# Side-chain changes in a nanobody against a DUF3298 protein

A glutamate stood out at this site, an acidic residue on a strand, with a lysine, a valine and a tryptophan close behind it in sequence. It belonged to the target, a DUF3298 domain-containing protein from Actinomycetota.

Target sequence: MCSDWRCAEHDAVLPFHVAEHISREIVDAARMQLRVPLWCPWPMLPGWTVTGVAWVGDDRTRGRGSAVACSGPAPLGGAADVLLIAEEPGMGLGPRFAGLDAPDLGPLVPERMAATAAQAKVRAAGHETPMWAIDTRDDRSVYVGEAKGVWLYAVAWPASAGYVLAEHVTLHDLAEFVPNELVYGAPSPYLHGSA

Starting nanobody (VHH): QVQLQESGGGLVQAGGSLRLSCAASGRTFSRYIMGWFRQAPGKEREFVAAVTALGLFTYYADSVKGRFTISRDNAKNTVFLQMNSLKPEDTAVYYCAGMESGAGEFTPENFDYWGKGTQVTVSS

Here is the predicted structure of the unmutated complex.
Amino acid sequence: MCSDWRCAEHDAVLPFHVAEHISREIVDAARMQLRVPLWCPWPMLPGWTVTGVAWVGDDRTRGRGSAVACSGPAPLGGAADVLLIAEEPGMGLGPRFAGLDAPDLGPLVPERMAATAAQAKVRAAGHETPMWAIDTRDDRSVYVGEAKGVWLYAVAWPASAGYVLAEHVTLHDLAEFVPNELVYGAPSPYLHGSA
Amino acid sequence: QVQLQESGGGLVQAGGSLRLSCAASGRTFSRYIMGWFRQAPGKEREFVAAVTALGLFTYYADSVKGRFTISRDNAKNTVFLQMNSLKPEDTAVYYCAGMESGAGEFTPENFDYWGKGTQVTVSS
Repeated sequence: MCSDWRCAEHDAVLPFHVAEHISREIVDAARMQLRVPLWCPWPMLPGWTVTGVAWVGDDRTRGRGSAVACSGPAPLGGAADVLLIAEEPGMGLGPRFAGLDAPDLGPLVPERMAATAAQAKVRAAGHETPMWAIDTRDDRSVYVGEAKGVWLYAVAWPASAGYVLAEHVTLHDLAEFVPNELVYGAPSPYLHGSA
Repeated sequence: QVQLQESGGGLVQAGGSLRLSCAASGRTFSRYIMGWFRQAPGKEREFVAAVTALGLFTYYADSVKGRFTISRDNAKNTVFLQMNSLKPEDTAVYYCAGMESGAGEFTPENFDYWGKGTQVTVSS
């Protein structure tokens, strides 16, 4: 049977792993499984916590897609939730949470990215990383770019929380090390539920 | 284990065009920055152009901007260098090279994989 991310007659089926709880030990265990970055805002925005971690892969392939969930106060009031996703092409993790009905961006999004100026920037592991907004569902904001040789997705709920991502947020790769100062919170409603 | 093989070199008159190809075998290059360097006799190997792993960004040496275009086809594990408006000063051996993303500046020391090179000669 096919996974939610890949369903083709000859495609490999890769397990999706979502941690039931979040702690430093769980993040350490997850990062050891990965061959892609594990992006997290660092320093954390005031009042923000890490609320989940997930990855796609198995022992043979290792993690070919990863996600970190964070939550905190939105600048315009209320709460915001963010997913930061790193994935090799074709894993489908980013497109799933972006609200696309396909395992990849299709050809039109990359063509637009090559033809237009980026709408946002993040600093990923010390490198300025341009990001392009993607039109998808109206309940979220989605930005896509390239960092460390793979796709980088940033997804924010509600859509107005995309402002947080557009303001040059700094991302740290937790696969390199996990800061002792990270704060962990309640499980993400989007990573553990129907998004 | 990655092997790089260039093709498309040759002799061309000034003002002419050539297209170089670089085929990769072994592991896929989907995670690598790919680039072209060149070396004229008696000179150090110099950077020509690079393209990022997903193909979103390209970089060029000032001496070739506007005349050369780098591209890649990850489905075929192939990198191309389109060279237009060639000058005698472009005469060199051209090398395809690959580096891991995030490794830093485009210097020969940061590239881990190299092809054997292909000769380009531009006659005046």

Every structure and every effect on binding was computed rather than measured, with outcomes reflecting how a structure prediction model judged the interface. Each trial changed the binder and was compared with the best design so far, called the parent sequence. Numbering ran sequentially along each chain, without an antibody scheme.

## Trial 1: G102D

Gly102, in CDR3, had no contacts to assign, because the starting design could not be placed reliably on the target. With aspartate there, the design ranked far better and became the parent sequence. Asp102 lay against the target's Lys148, so charge attraction may have helped, as may the stiffening of a loop that lost a glycine.

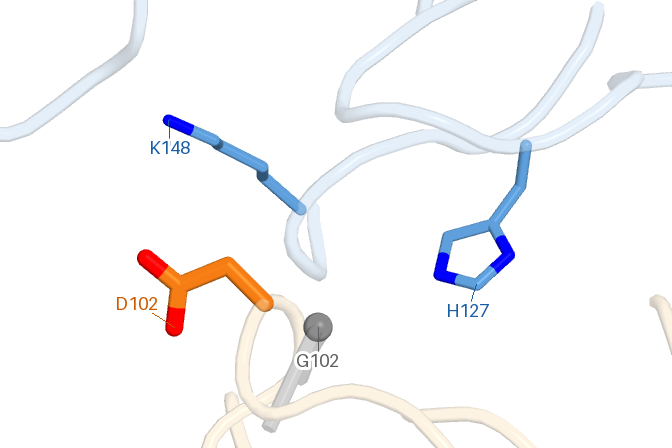
G102D is shown with the old residue in gray, the new side chain in orange, and target residues His127 and Lys148 in blue. Throughout, dashed lines are the polar contacts of just the one model drawn; the description keeps to bonds found in a majority of the models.

## Trial 2: L56T

Threonine replaced Leu56 of CDR2, which had touched the target's Pro110, Met113, Gly145 and Glu146. The variant was superior by the score and was carried forward. Thr56 met the target's Met113 and Trp132 and hydrogen-bonded to Glu146 through both backbone and side chain. A small hydroxyl-bearing residue probably suited that carboxylate better than a hydrocarbon did.

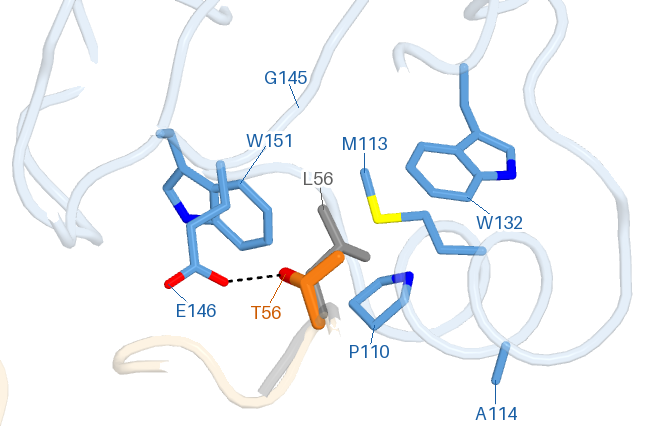
L56T is shown among target residues including Pro110, Met113, Trp132 and Glu146.

## Trial 3: S30E

Ser30 in CDR1, which only grazed the target's Gly149, became glutamate. The ranking was essentially level, and the parent sequence stayed. Glu30 made the same glancing contact, suggesting a peripheral position.

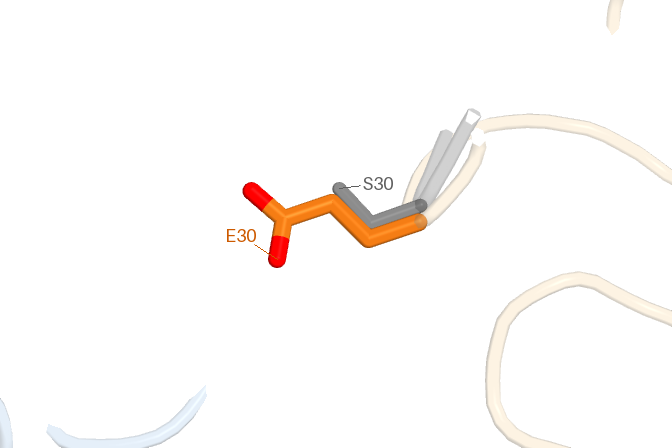
S30E is shown with no target residue near enough to draw.

## Trial 4: L54V

Valine replaced Leu54 of CDR2, which had nestled against the target's Pro89, Glu146, Val150 and Trp151 while its backbone hydrogen-bonded to Glu146. This design ranked far worse and was dropped. No dependable pose emerged, perhaps because the shorter, beta-branched valine could not fill that largely hydrophobic patch.

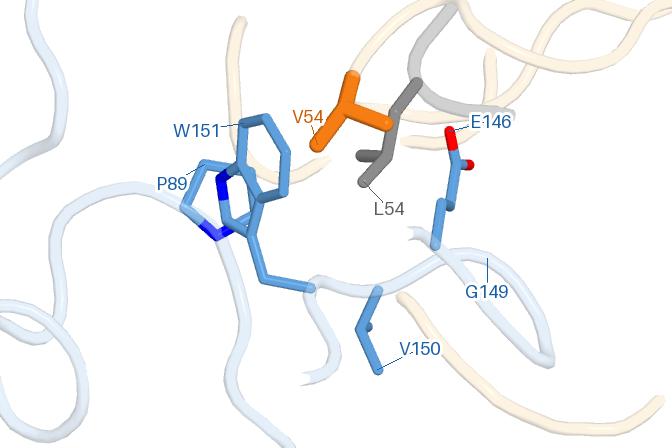
L54V is shown with target residues Pro89, Glu146, Gly149, Val150 and Trp151.

## Trial 5: T52N

Thr52 in CDR2, a hydrogen-bond partner of the target's Glu146, became asparagine. The result was far inferior by the score, so threonine stayed. The binder's placement became uncertain. Although asparagine can donate hydrogen bonds, its longer, flat-ended side chain may have fitted this space poorly.

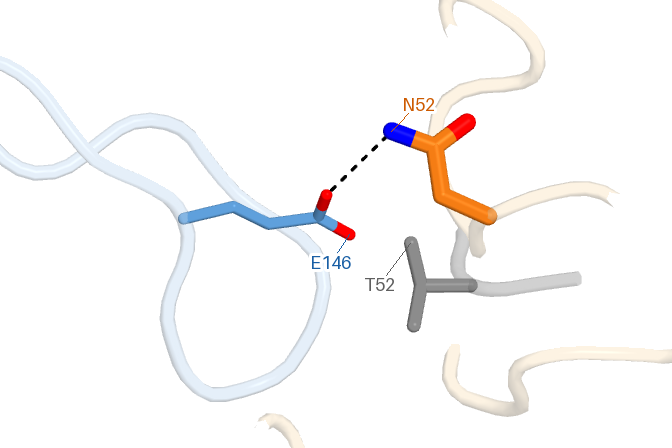
T52N is shown beside the target's Glu146.

## Trial 6: T52V

The same threonine became valine, exchanging the hydroxyl that bonded to the target's Glu146 for a methyl group. The design ranked about the same and was not adopted. Val52 rested against Glu146, while the binder's Thr56 gained contacts with the target's Pro110 and Trp151 and a backbone-to-backbone hydrogen bond with Ala114. A compact, branched shape seemed to matter more than the hydroxyl, although these gains may have offset its loss.

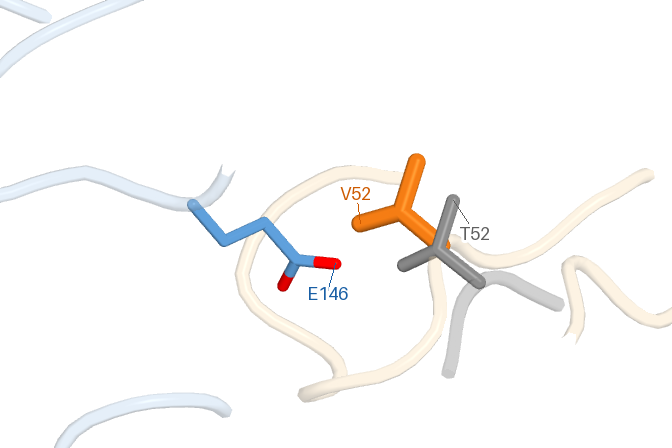
T52V is shown beside the target's Glu146.

## Trial 7: R31Y

Tyrosine replaced Arg31 of CDR1. On the target, the arginine had formed a salt bridge with Glu88, hydrogen-bonded to the backbones of Arg35 and Lys148, and leaned on Val150. The variant ranked far worse and was set aside. It had no reliable pose, plausibly because a rigid, neutral ring could not reproduce arginine's charge and spread of donors.

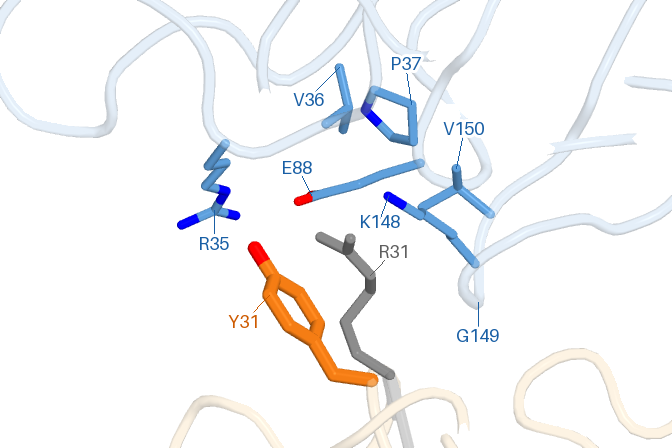
R31Y is laid onto the earlier design's pose, with target residues including Arg35, Glu88, Lys148 and Val150.

## Trial 8: L54M

Leu54, seated against the target's Pro89, Glu146, Val150 and Trp151, was changed to methionine. By the score this was far inferior, and leucine was retained. The prediction settled on no trustworthy arrangement. Since valine and methionine are both hydrophobic, the patch apparently favored leucine's particular shape.

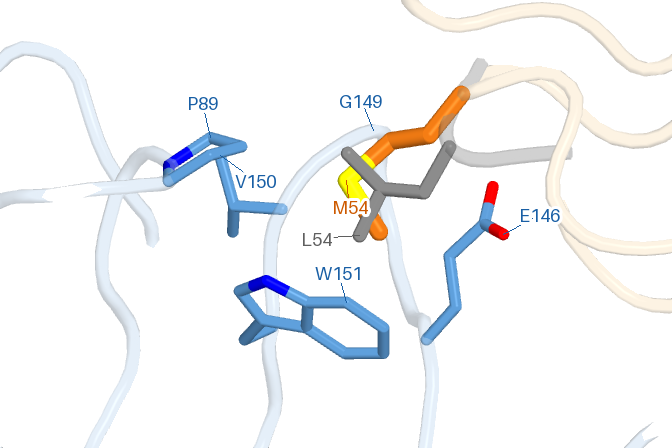
L54M is shown with target residues Pro89, Glu146, Gly149, Val150 and Trp151.

## Trial 9: R31N

Asparagine took the place of Arg31, the partner of the target's Glu88 and nearby backbone. The design ranked far worse, leaving the parent sequence in place. Asn31 held no lasting contact with the target, and was probably too short to reach the groups that arginine had bridged.

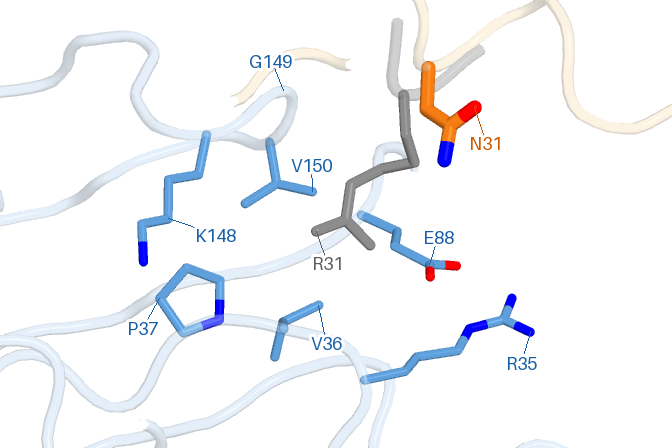
R31N is shown with target residues including Arg35, Glu88, Lys148 and Val150.

## Trial 10: F57Y

Phe57 in CDR2, which lay against the target's Pro130 and Trp132, became tyrosine. This design ranked better and became the parent sequence. Tyr57 touched the target's Thr129, Pro130 and Glu146 and hydrogen-bonded to the backbones of Pro130 and Glu146, while the binder's Leu54 picked up the target's Gly149. The added hydroxyl likely anchored the ring to exposed main chain.

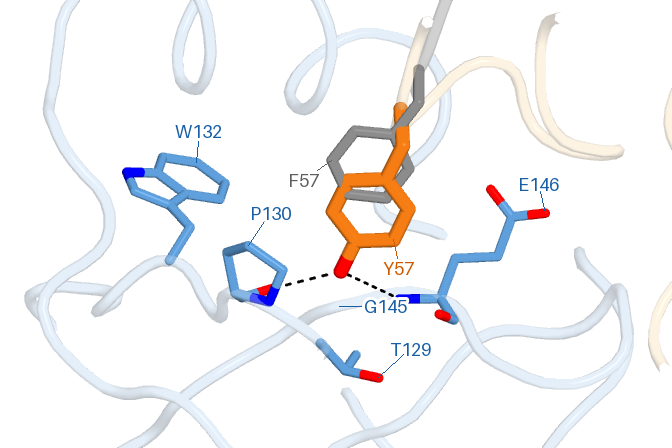
F57Y is shown with target residues Thr129, Pro130, Trp132, Gly145 and Glu146.

## Trial 11: T56N

Asparagine replaced Thr56, which had touched the target's Met113 and hydrogen-bonded to Glu146. The variant proved far inferior by the score and was discarded. Asn56 nevertheless kept those interactions and added the target's Trp151. The binder's Leu54 and Tyr57 lost the target's Gly149 and Thr129, respectively, but the contacts did not readily explain so large a fall.

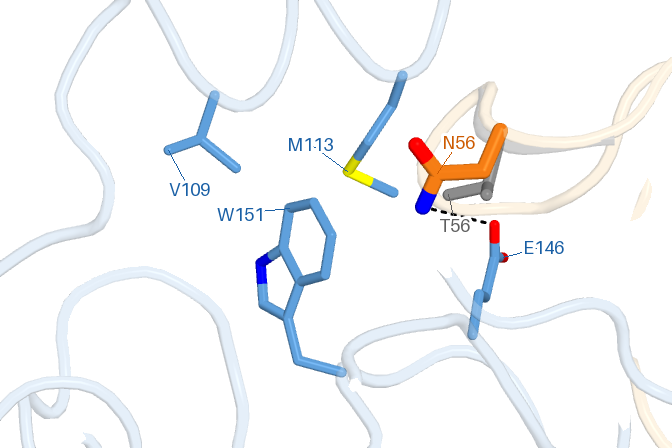
T56N is shown with target residues Val109, Met113, Glu146 and Trp151.

## Trial 12: D102W

Asp102, lying against the target's Lys148 and near the like charge of Glu176, became tryptophan. The design ranked far worse, so aspartate remained. Trp102 met the target's His127 instead and the pose shifted, parting the binder's Leu54, Tyr57 and Ser101 from the target's Gly149, Thr129 and Lys148, respectively. Both added bulk and lost charge may have contributed.

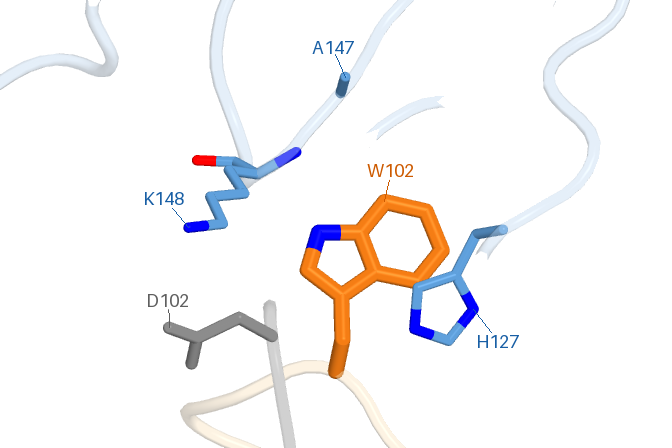
D102W is shown with target residues His127, Ala147 and Lys148.

## Trial 13: Y57H

Histidine replaced Tyr57, which had touched the target's Thr129 and bonded to the backbones of Pro130 and Glu146. The change ranked worse and was not kept. His57 contacted the target's Pro130 and Trp132, as phenylalanine had. The binder's Thr56 also lost its backbone bond to Glu146, and Leu54 left the target's Gly149. The smaller ring presumably could not reach the hydroxyl's partners.

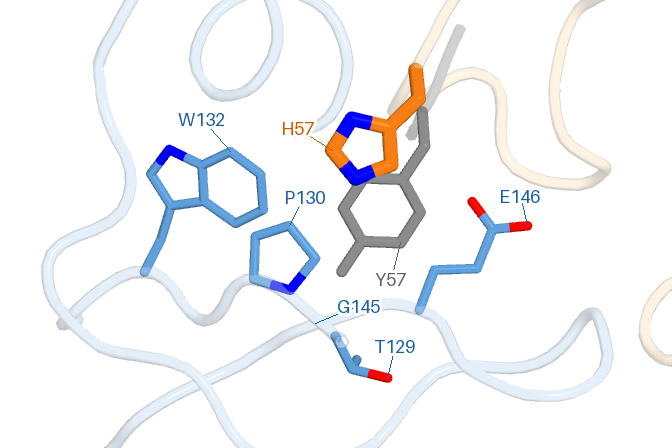
Y57H is shown with target residues Thr129, Pro130, Trp132, Gly145 and Glu146.

## Trial 14: T56P

Thr56, whose backbone and side chain both bonded to the target's Glu146, became proline. The result was inferior by the score, and the parent sequence stood. Pro56 still touched the target's Met113 and Glu146, but the hydrogen bonds were gone. Proline's lack of a backbone NH and a hydroxyl was the likely cause.

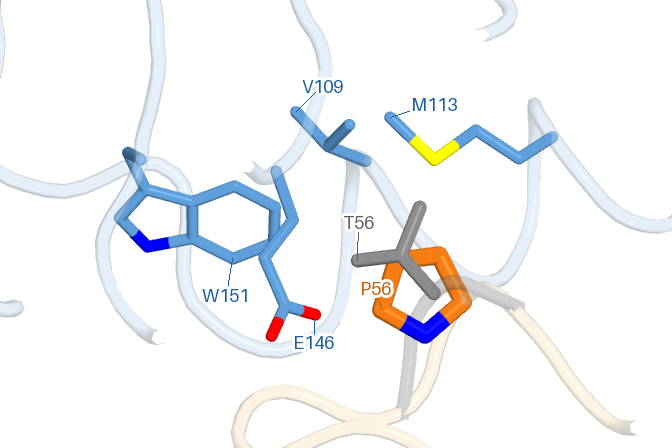
T56P is shown with target residues Val109, Met113, Glu146 and Trp151.

## Trial 15: S101N

Ser101 in CDR3, which rested on the target's Lys148, became asparagine. This ranked worse, and serine stayed. Asn101 found no consistent partner. The binder's Asp102 gained a hydrogen bond to the target's His127 and no longer sat near Glu176, but Arg31 lost its salt bridge to the target's Glu88. The losses apparently outweighed the gains.

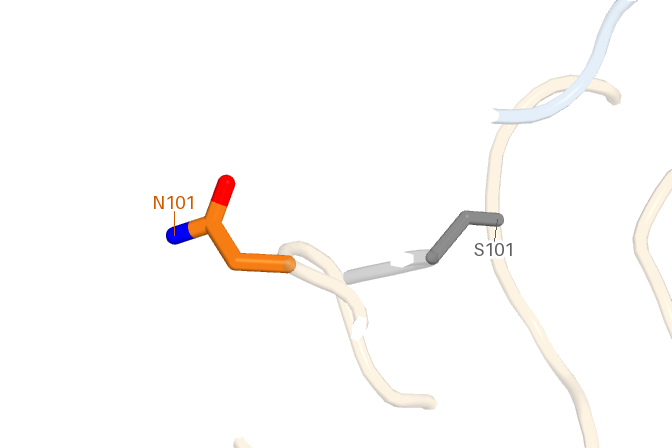
S101N is shown with the old binder laid onto the new pose and no target residue near enough to draw.

## Trial 16: R31Q

Glutamine replaced Arg31, which had paired with the target's Glu88, bonded to its backbone and touched Gly149 and Val150, while sitting near its positive Arg35. The variant was inferior by the score and was not retained. Gln31 made no persistent target contact, so any relief from repulsion seemingly failed to repay the lost network.

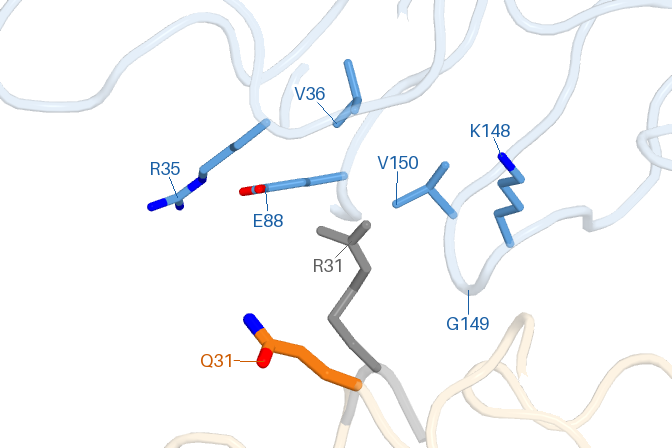
R31Q is shown with target residues including Arg35, Glu88, Gly149 and Val150.

## The final design and the target's preferences

The best design carried G102D, L56T and F57Y. It ranked far better than the start, and its interface was predicted with confidence.

Final sequence: QVQLQESGGGLVQAGGSLRLSCAASGRTFSRYIMGWFRQAPGKEREFVAAVTALGTYTYYADSVKGRFTISRDNAKNTVFLQMNSLKPEDTAVYYCAGMESDAGEFTPENFDYWGKGTQVTVSS

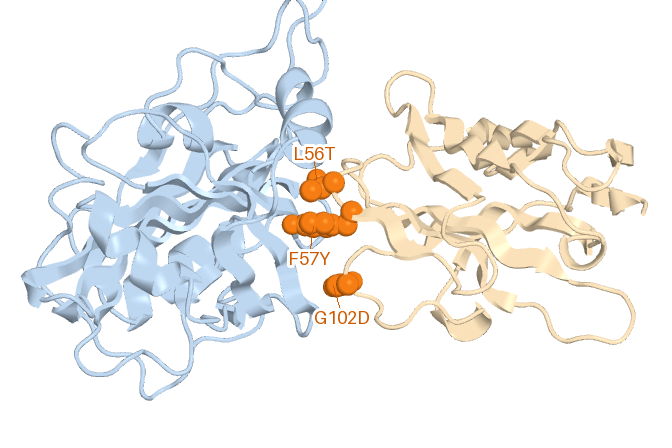
The whole final complex is shown with the target pale blue, the binder pale orange, and side chains that differ from the start as orange spheres.

The predictions favored a CDR2 gathered around the target's Glu146, which formed hydrogen bonds with the binder's Thr52, Ala53, Leu54, Thr56 and Tyr57. The preferred side chains were leucine at 54 for the hydrophobic patch, threonine at 56 for the carboxylate, and tyrosine at 57 for the target's backbone. Position 52 accepted a small beta-branched residue, either threonine or valine.

Outside CDR2, they favored a long, positive arginine at 31 reaching the target's Glu88, and a small serine at 101 with an acidic aspartate at 102 beside the target's Lys148. Position 30 tolerated glutamate.

The predictions argued against neutral replacements at 31, valine or methionine at 54, proline at 56, histidine at 57, a bulky ring at 102, and asparagine at 52, 56 or 101. Keeping a residue's chemical class was seldom enough, as the modelled interface also appeared to depend on its reach and shape.